# Fitting an antibody to an acidic patch on a staphylococcal protein

A phenylalanine sits on a helix of SaurJH9_1481, a UPF0346 protein from Staphylococcus aureus, offering a greasy foothold on a surface rich in aspartate and glutamate. That surface is our target site, and the binder is an antibody Fv.

Target sequence: MKNYSFYQFVMTVRGRHDDKGRLAEEIFDDLAFPKHDDDFNILSDYIETHGDFTLPMSVFDDLYEEYTEWLKF

Starting binder: VH: EVQLVQSGAEVKKPGESLKISCKGSGYTFSKQRIGWVRQMPGKGLEWMGMIFPKLSKTRYSPSFQGQVTISADKSITTAYLQWSSLKASDTAMYYCARRDIEQRIPIYDPWGQGTLVTVSS VL: DIVMTQTPLSSPVTLGQPASISCRSSQSLLKKNGKVQLSWLQQRPGQPPRLLIYKSNIRFSGVPDRFSGSGAGTDFTLKISRVEAEDVGVYYCMQTIKYPRTFGGGTKVEIK

A model of the two together, with the target as the first chain:
């Protein structure tokens, strides 16, 4: 099992031509993003209440699901 | 058209267990977040907690942590609220509500019709 | 937890007259981007709650224009410009900026 952070995973998503890639760029551009937190509820709260995020919450939920699958490799 | 349909009214005795349900329809239930709200007789609304069924992620209001269990079965598009041992003070109407994750802004719509739970002391 | 305080507890109103409901939060509901995370819900007798207004002042789909919301920071108001018989019920404010979500205690609108 990998022990990489959600933020490290998001860095691999940057450059994609879809909503996940767009959210990844928004996360990268947010200098205050909690880079060391991997908890779904903490990250969800942050996306919901902070920064200039524009994507629907469903995009974050899908991205987090992909992160959990990615950790299995 | 999204709908949330809750299980029927329950009459129970203190100490009994209970599991009530909230079945979603209209589209992909597993990708939604479902919240539970209590309304005691003649009282206001209290947010109990919520679940994201796809990843089985839950959170609870501190007032309800350890008092109830929120769960889901995404294969039948259903969220659950359950008690291991009911108290008379659990007598209330219980609503489920969808946190609409296609909205950037947190809104709760639709709401289920409610499930009345009566616990006779 | 953010405490939400509603006034009045009961608002008896003559048909066709205005009603005004106040909600105060113990903390600011304003996000850093200027958006306000306050909703108003209507609960008609025997019915589940129904979303009326979000972002403090935006009417949800299907809500009549006699309902309006205003306010900023910690002080919010729901107004019904001309109360109709179908407006009888209990109105709740709800903050959605923090978990747990919290509600005002409710305001009962009824016909005199």
């Amino acid at each position: 099992m990998k022990n990489y952070s959600f933020y490290q995973f998001v860095m691999t998503v940057r450059g994609r031509h879809d909503d996940k890639g767009r959210l990844a760029e928004e996360i990268f551009d947010d200098l205050a993003f909690p880079k060391h937190d991997d908890d779904f509820n903490i990250l969800s709260d942050y996306i919901e209440t902070h920064g200039d995020f524009t994507l629907p919450m469903s995009v974050f939920d899908d991205l987090y699901e992909e992160y959990t699958e990615w950790l299995k490799f | 058209e999204v709908q949330l349909v809750q299980s029927g009214a329950e009459v129970k005795k203190p100490g009994e267990s209970l599991k009530i349900s909230c079945k979603g329809s209209g589209y992909t239930f597993s990708k939604q977040r479902i919240g539970w709200v209590r309304q005691m007789p003649g009282k206001g609304l209290e947010w109990m907690g919520m679940i994201f069924p796809k990843l089985s992620k839950t959170r609870y209001s501190p007032s309800f942590q350890g008092q109830v269990t929120i769960s889901a079965d995404k294969s039948i598009t259903t969220a659950y609220l359950q008690w291991s041992s009911l108290k008379a003070s659990d007598t209330a109407m219980y609503y489920c509500a969808r946190r609409d994750i296609e909205q950037r802004i947190p809104i709760y719509d639709p709401w289920g019709q409610g499930t009345l739970v009566t616990v006779s002391s | 937890d953010i405490v939400m305080t509603q006034t009045p507890l009961s608002s008896p109103v003559t048909l066709g007259q205005p009603a005004s409901i106040s909600c105060r939060s113990s903390q600011s509901l304003l996000k850093k981007n200027g958006k306000v995370q306050l909703s108003w819900l209507q609960q008609r007798p025997g019915q589940p709650p129904r979303l009326l207004i979000y972002k403090s002042n935006i009417r949800f789909s299907g809500v009549p224009d006699r309902f309006s919301g205003s306010g900023a920071g910690t002080d919010f108001t729901l107004k019904i410009s001309r109360v109709e018989a179908e407006d009888v019920g209990v109105y709740y404010c709800m903050q959605t900026i923090k978990y747990p979500r919290t509600f005002g205690g409710g305001t009962k609108v009824e016909i005199k």

All structures and effects described here are computed predictions, plausible but untested by experiment.

Numbering runs sequentially along each chain. Binder residues are labelled heavy-chain or light-chain, and unlabelled ones, like that phenylalanine, F40, belong to the target. Each step is compared with the template, the best design so far.

## 1. Heavy-chain F52Y

Q: Should heavy-chain F52Y bind worse than the template?

A: Yes, it is predicted to bind worse. The phenylalanine rests against target F40 and D61. Tyrosine keeps those contacts and hydrogen-bonds to E65, whose salt bridge moves from heavy-chain K54 to heavy-chain K31. That reshuffling may cost more than the new bond earns here.

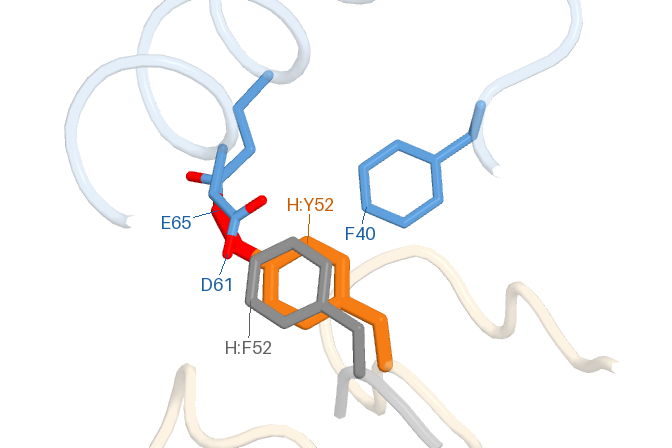
Heavy-chain F52Y, with the old side chain gray, the new one orange and target F40, D61 and E65 blue. The close-ups each come from a single predicted structure, whose polar contacts are dashed; only those that persist from model to model count as bonds in the text.

## 2. Heavy-chain R33N + R59Q + E102Y

Q: Is heavy-chain R33N + R59Q + E102Y likely to hurt the interaction?

A: Yes, the predicted damage is large. In the template, the arginines form salt bridges with target D61 and D45, and the glutamate hydrogen-bonds to S58. The variant cannot be placed reliably, so its contacts are unknown, though lost charge pairing is a reasonable suspect.

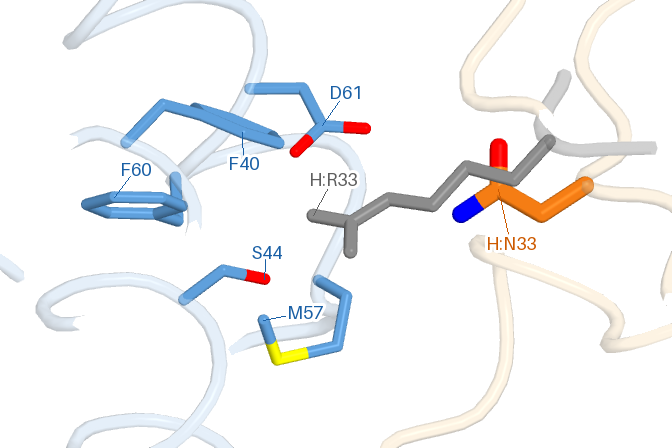
Heavy-chain R33N with target F40, S44, M57 and D61.

## 3. Heavy-chain K54H + R59N + I101L

Q: Does heavy-chain K54H + R59N + I101L weaken or strengthen the association?

A: It weakens it in the model. Histidine trades a salt bridge with target E65 for hydrogen bonds to D62 and E65, while asparagine keeps N41 but loses the D45 bridge. Leucine preserves the backbone bonds to M57 and S58. Again, the missing positive charges may be responsible.

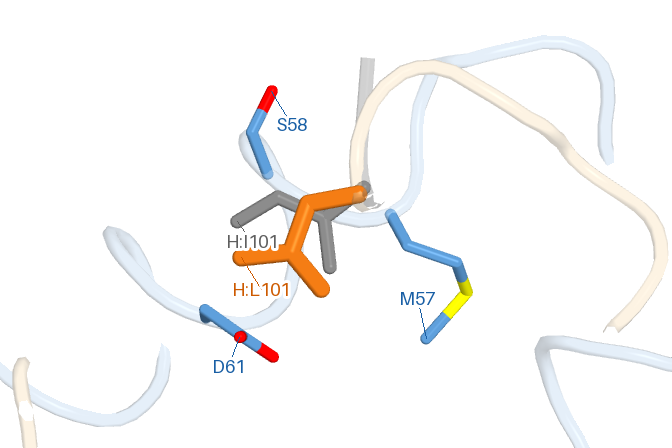
Heavy-chain I101L with target M57, S58 and D61.

## 4. Heavy-chain F52Y + light-chain K31R + Q37L + I97F

Q: Should heavy-chain F52Y + light-chain K31R + Q37L + I97F change binding or leave it intact?

A: Predicted binding stays intact. This time tyrosine simply keeps the contacts with target F40 and D61. Arginine bonds to the backbone of T49, where lysine used E48. The leucine has no lasting contact, and the new phenylalanine only grazes T49.

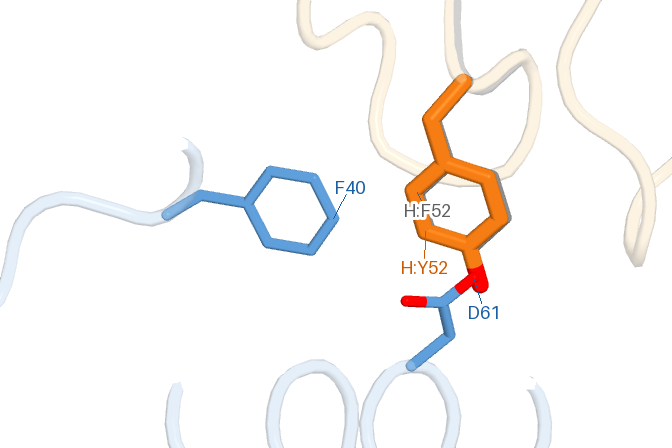
Heavy-chain F52Y with target F40 and D61.

## 5. Heavy-chain K57A + Q103T + light-chain K32S + Y99K

Q: Is heavy-chain K57A + Q103T + light-chain K32S + Y99K positive, negative or null for affinity?

A: Negative, the model suggests. The new lysine forms a salt bridge with target D45, where tyrosine used to lean. However, alanine hardly reaches F40, and E48 loses contacts with heavy-chain P106 and light-chain K31. Threonine and serine stay at the margins.

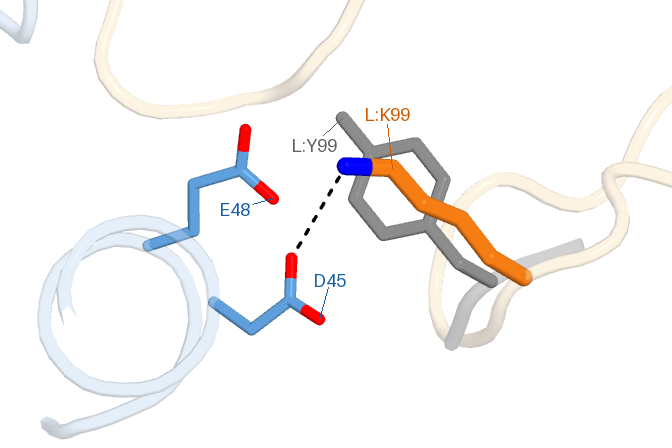
Light-chain Y99K with target D45 and E48.

## 6. Heavy-chain F52Y + light-chain K31R + N33D + R101H

Q: Should heavy-chain F52Y + light-chain K31R + N33D + R101H bind worse than the template?

A: No, predicted binding is about the same. Histidine gives up a salt bridge with target E48, while aspartate settles against G51 and light-chain K32 pairs with D52. Tyrosine retains F40 and D61, and the new arginine retains the E48 backbone bond. Gains and losses may cancel.

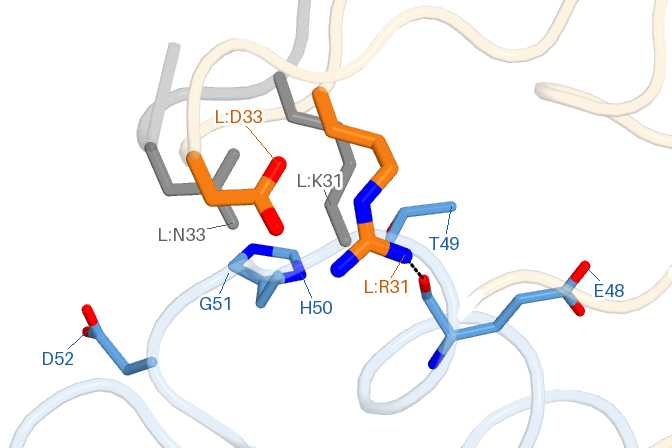
Light-chain K31R + N33D with the target stretch from E48 to D52.

## 7. Heavy-chain R33V + L55W + light-chain Y99K

Q: Is heavy-chain R33V + L55W + light-chain Y99K likely to hurt?

A: Yes, it is expected to hurt badly. Heavy-chain R33 touches target F40 and M57, hydrogen-bonds to S44 and pairs with D61, all of which valine forfeits. Tryptophan adds a hydrogen bond to D61 and lysine bridges D45 and E48, without rescuing the design. The arginine's loss is a likely cause, though it is not isolated.

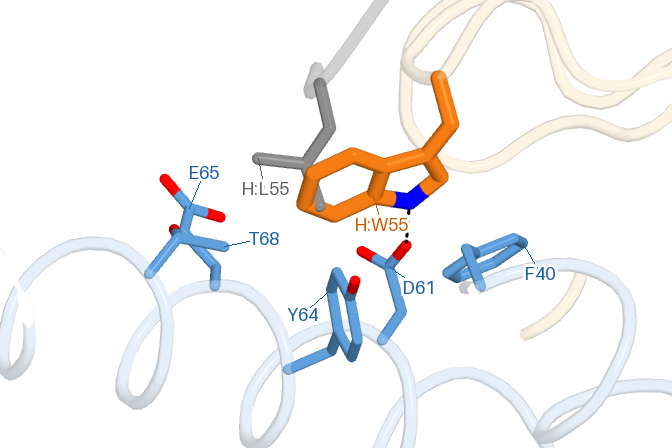
Heavy-chain L55W with target F40, D61, Y64 and E65.

## 8. Heavy-chain K57A + light-chain K31R + K32S + N33D

Q: Does heavy-chain K57A + light-chain K31R + K32S + N33D weaken or strengthen the association?

A: It slightly strengthens the modelled association, and this becomes the template. Serine hydrogen-bonds to the backbone of target G51 and aspartate nestles against it, where their predecessors only brushed the loop. Alanine still meets F40, and arginine holds E48 and T49. The closer loop fit may outweigh the backbone bonds that heavy-chain I101 loses to M57 and S58.

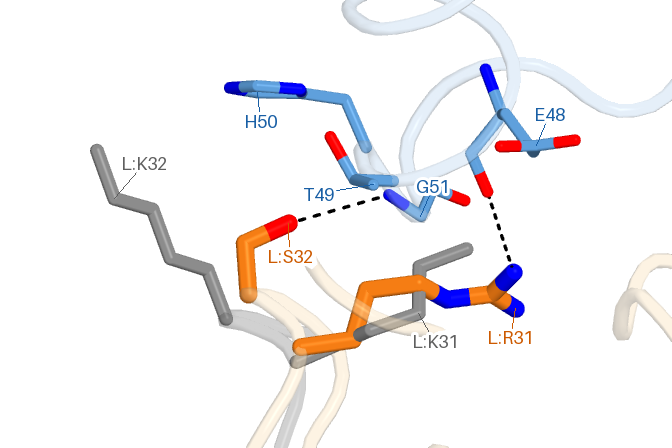
Light-chain K31R + K32S with target E48, T49, H50 and G51.

## 9. Heavy-chain R59M

Q: Is heavy-chain R59M positive, negative or null for affinity?

A: The prediction is negative. Arginine lies against target N41 and pairs with D45. Methionine touches D39 and I42 instead, the binder shifts, and heavy-chain R33 loses F40 and D61. Methionine is long but uncharged, which suggests that the D45 salt bridge helps position the antibody.

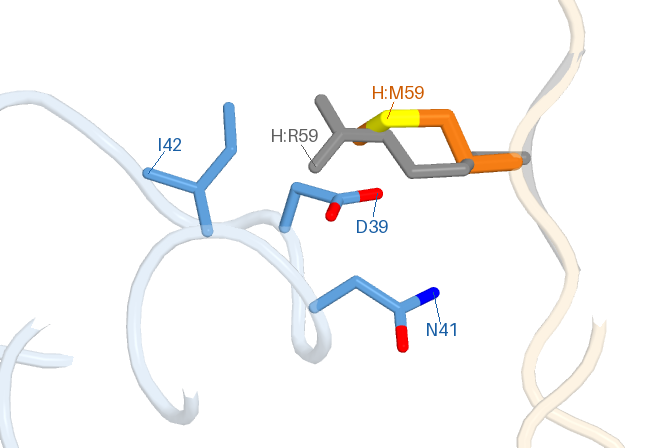
Heavy-chain R59M with target D39, N41 and I42, the old binder overlaid on the new pose.

## 10. Heavy-chain F52Y + P53V + light-chain I97F

Q: Should heavy-chain F52Y + P53V + light-chain I97F bind worse than the template?

A: No, it is predicted to bind slightly better, and all three substitutions carry forward. Tyrosine adds a hydrogen bond to target E65, while heavy-chain K31 gains a salt bridge with D62 and heavy-chain R33 with E48. Valine makes no stable contact and the new phenylalanine skims T49. Since the tyrosine hurt alone in step 1, its value seems to depend on its surroundings.

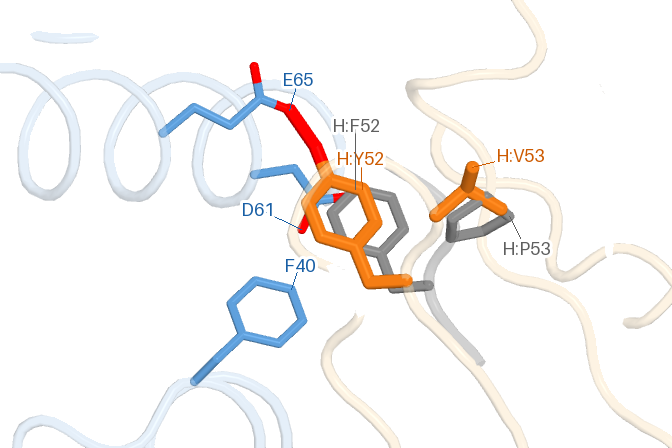
Heavy-chain F52Y + P53V with target F40, D61 and E65.

## 11. Heavy-chain Q103T + light-chain K35V + N57S

Q: Is heavy-chain Q103T + light-chain K35V + N57S likely to hurt?

A: No, the computed interaction stays about the same. Threonine makes a backbone hydrogen bond with target M57, which glutamine only grazed, to no evident benefit. Neither light-chain position engages the target before or after.

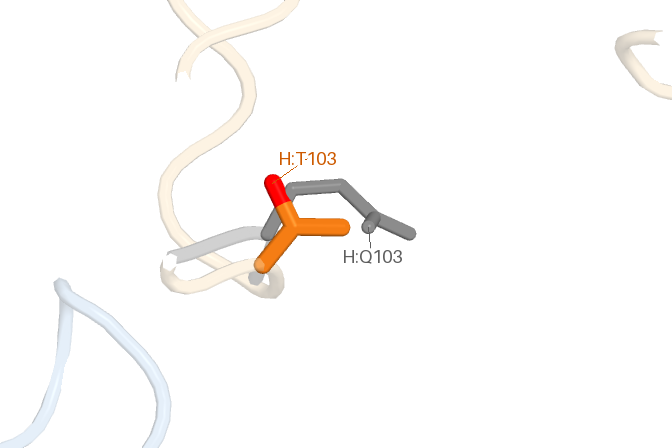
Heavy-chain Q103T, with no target residue near enough to draw.

## 12. Heavy-chain Q103T

Q: Does heavy-chain Q103T alone weaken or strengthen the association?

A: Neither, by the prediction. Both glutamine and threonine make only glancing contact with target M57, so this side chain probably contributes little.

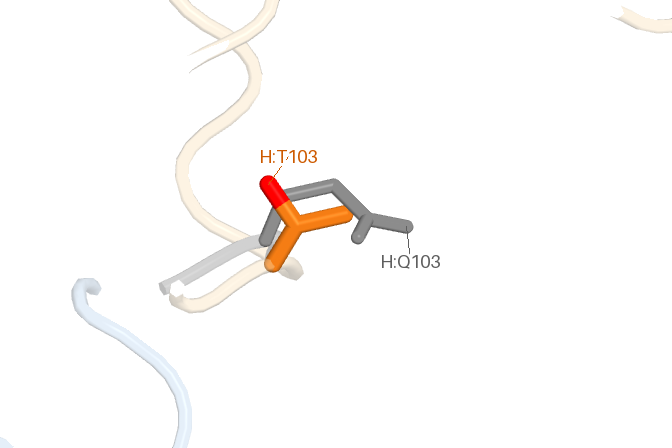
Heavy-chain Q103T, with no target residue in drawing range.

## 13. Light-chain Y99K

Q: Should light-chain Y99K change binding or leave it intact?

A: Expect a change for the worse. Tyrosine has no steady contact in this template, and lysine gains a salt bridge with target D45, so the local contacts do not explain the result. Heavy-chain R33 loses its E48 bridge, but that also happens harmlessly in step 12. This substitution may have contributed to the losses in steps 5 and 7.

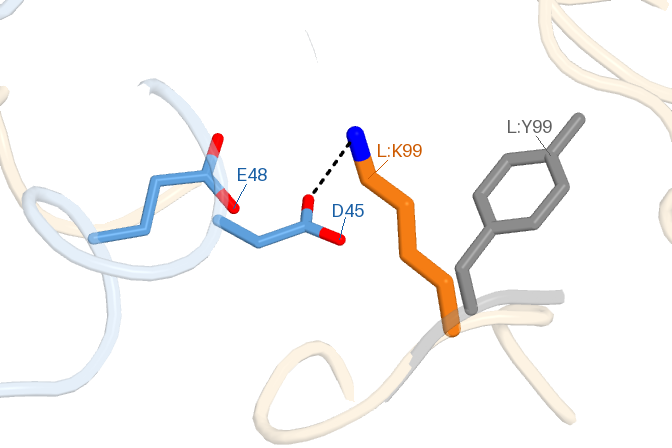
Light-chain Y99K with target D45 and E48.

## 14. Heavy-chain K54G + Q103T + light-chain K35V

Q: Is heavy-chain K54G + Q103T + light-chain K35V positive, negative or null for affinity?

A: Null, as modelled. Glycine surrenders the salt bridge with target E65, but heavy-chain K31 picks it up, perhaps covering the loss. Threonine bonds to M57 through the backbone, and valine stays off the target.

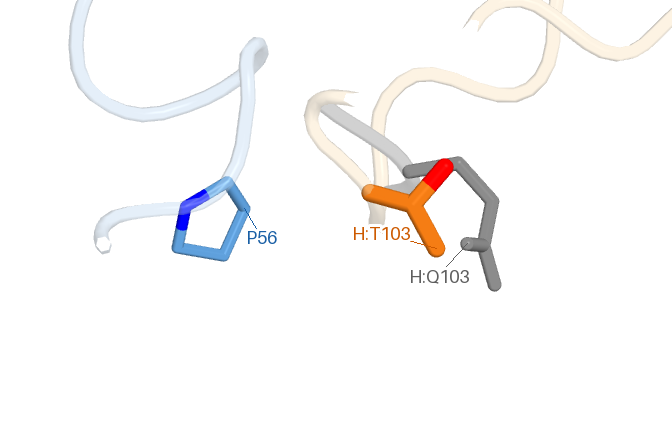
Heavy-chain Q103T with target P56.

## 15. Heavy-chain R104K

Q: Should heavy-chain R104K bind worse than the template?

A: Probably, though this prediction is less certain. Arginine hydrogen-bonds to the backbone of target I47, H50 and F53, whereas lysine engages T54 instead. Keeping the positive charge apparently does not preserve the fit to this loop.

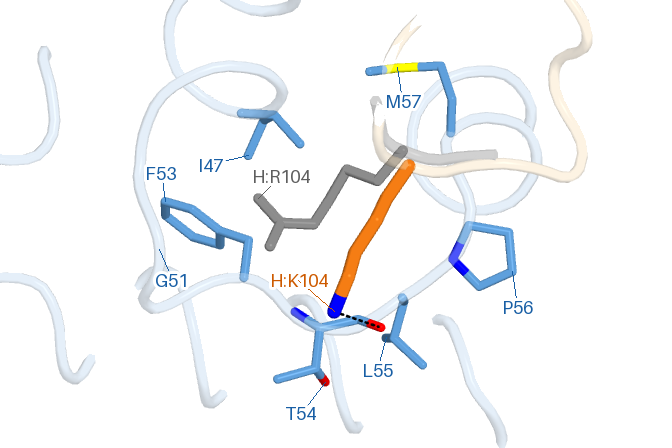
Heavy-chain R104K with target I47, G51, F53 and T54.

## 16. Light-chain V36I + Q37L + R101Y

Q: Is light-chain V36I + Q37L + R101Y likely to hurt?

A: Yes, predicted binding suffers. Tyrosine cannot replace the arginine's salt bridge with target E48, neither aliphatic newcomer engages the target, and heavy-chain R33 loses S44, E48 and M57. Histidine at light-chain 101 was tolerated in step 6, so the missing bridge is probably not the whole story.

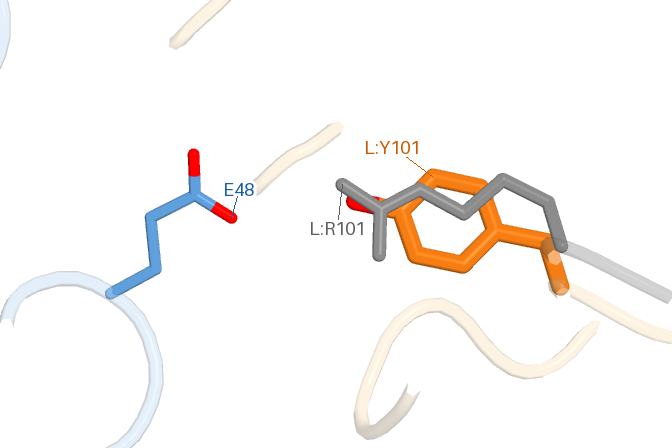
Light-chain R101Y with target E48.

## 17. Heavy-chain K54R + Q103S + light-chain S32K

Q: Does heavy-chain K54R + Q103S + light-chain S32K weaken or strengthen the association?

A: It does neither in the model. Arginine maintains the salt bridge with target E65, and the new serine remains peripheral. The restored lysine rests against G51 without the backbone hydrogen bond, suggesting that bond is dispensable.

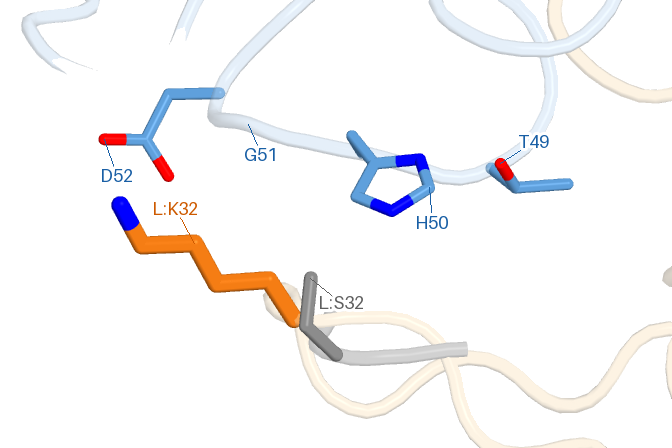
Light-chain S32K with target T49, H50, G51 and D52.

## 18. Heavy-chain R104V

Q: Should heavy-chain R104V change binding or leave it intact?

A: Expect a change for the better, making this the template. Valine abandons the arginine's backbone bonds and sits against target I47. Meanwhile, light-chain R31 gains a bond to the I47 backbone and presses against E48 and H50. A small hydrophobic residue may make room for that arginine to serve the loop, which the long lysine of step 15 would not.

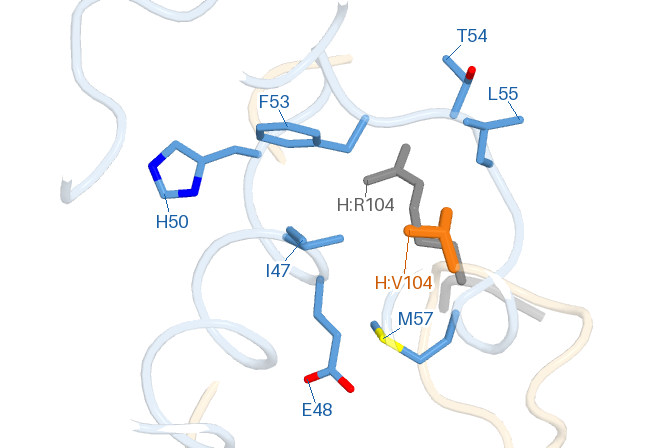
Heavy-chain R104V with target I47, E48, H50 and F53.

## The resulting design

The best design comes from step 18 and is predicted to bind far better than the start. It carries heavy-chain F52Y + P53V + K57A + R104V and light-chain K31R + K32S + N33D + I97F.

Final binder: VH: EVQLVQSGAEVKKPGESLKISCKGSGYTFSKQRIGWVRQMPGKGLEWMGMIYVKLSATRYSPSFQGQVTISADKSITTAYLQWSSLKASDTAMYYCARRDIEQVIPIYDPWGQGTLVTVSS VL: DIVMTQTPLSSPVTLGQPASISCRSSQSLLRSDGKVQLSWLQQRPGQPPRLLIYKSNIRFSGVPDRFSGSGAGTDFTLKISRVEAEDVGVYYCMQTFKYPRTFGGGTKVEIK

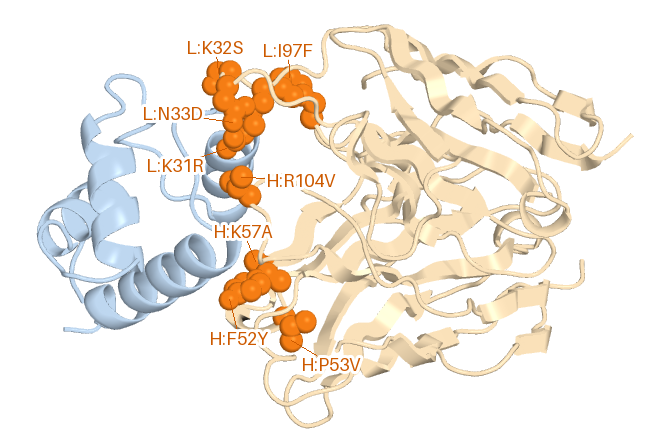
The final complex, with the target pale blue, the binder pale orange and the changed side chains as orange spheres.

## What this target wants

The predictions favor well-placed arginines facing the acidic helices: heavy-chain R33 at target D61, heavy-chain R59 at D45, and heavy-chain R99 and light-chain R101 at E48. Of these, only heavy-chain R59 is tested alone, but both variants lacking heavy-chain R33 fare far worse. The charge at heavy-chain 54 looks more negotiable.

Around target F40, the favored design places an aromatic ring at heavy-chain 52, leucine at heavy-chain 55 and alanine at heavy-chain 57. Heavy-chain I101 pairs its backbone with M57 and S58, while heavy-chain 103 tolerates several polar side chains.

Along target I47 to F53, the predictions favor a compact valine at heavy-chain 104, with light-chain R31 supplying hydrogen bonds to the target backbone and short polar residues at light-chain 32 and 33 meeting G51.

They argue against removing heavy-chain R33 or heavy-chain R59, against lysine at light-chain 99, and probably against lysine at heavy-chain 104. Even on this acidic surface, an extra salt bridge can accompany weaker predicted binding, so the placement of each positive charge matters.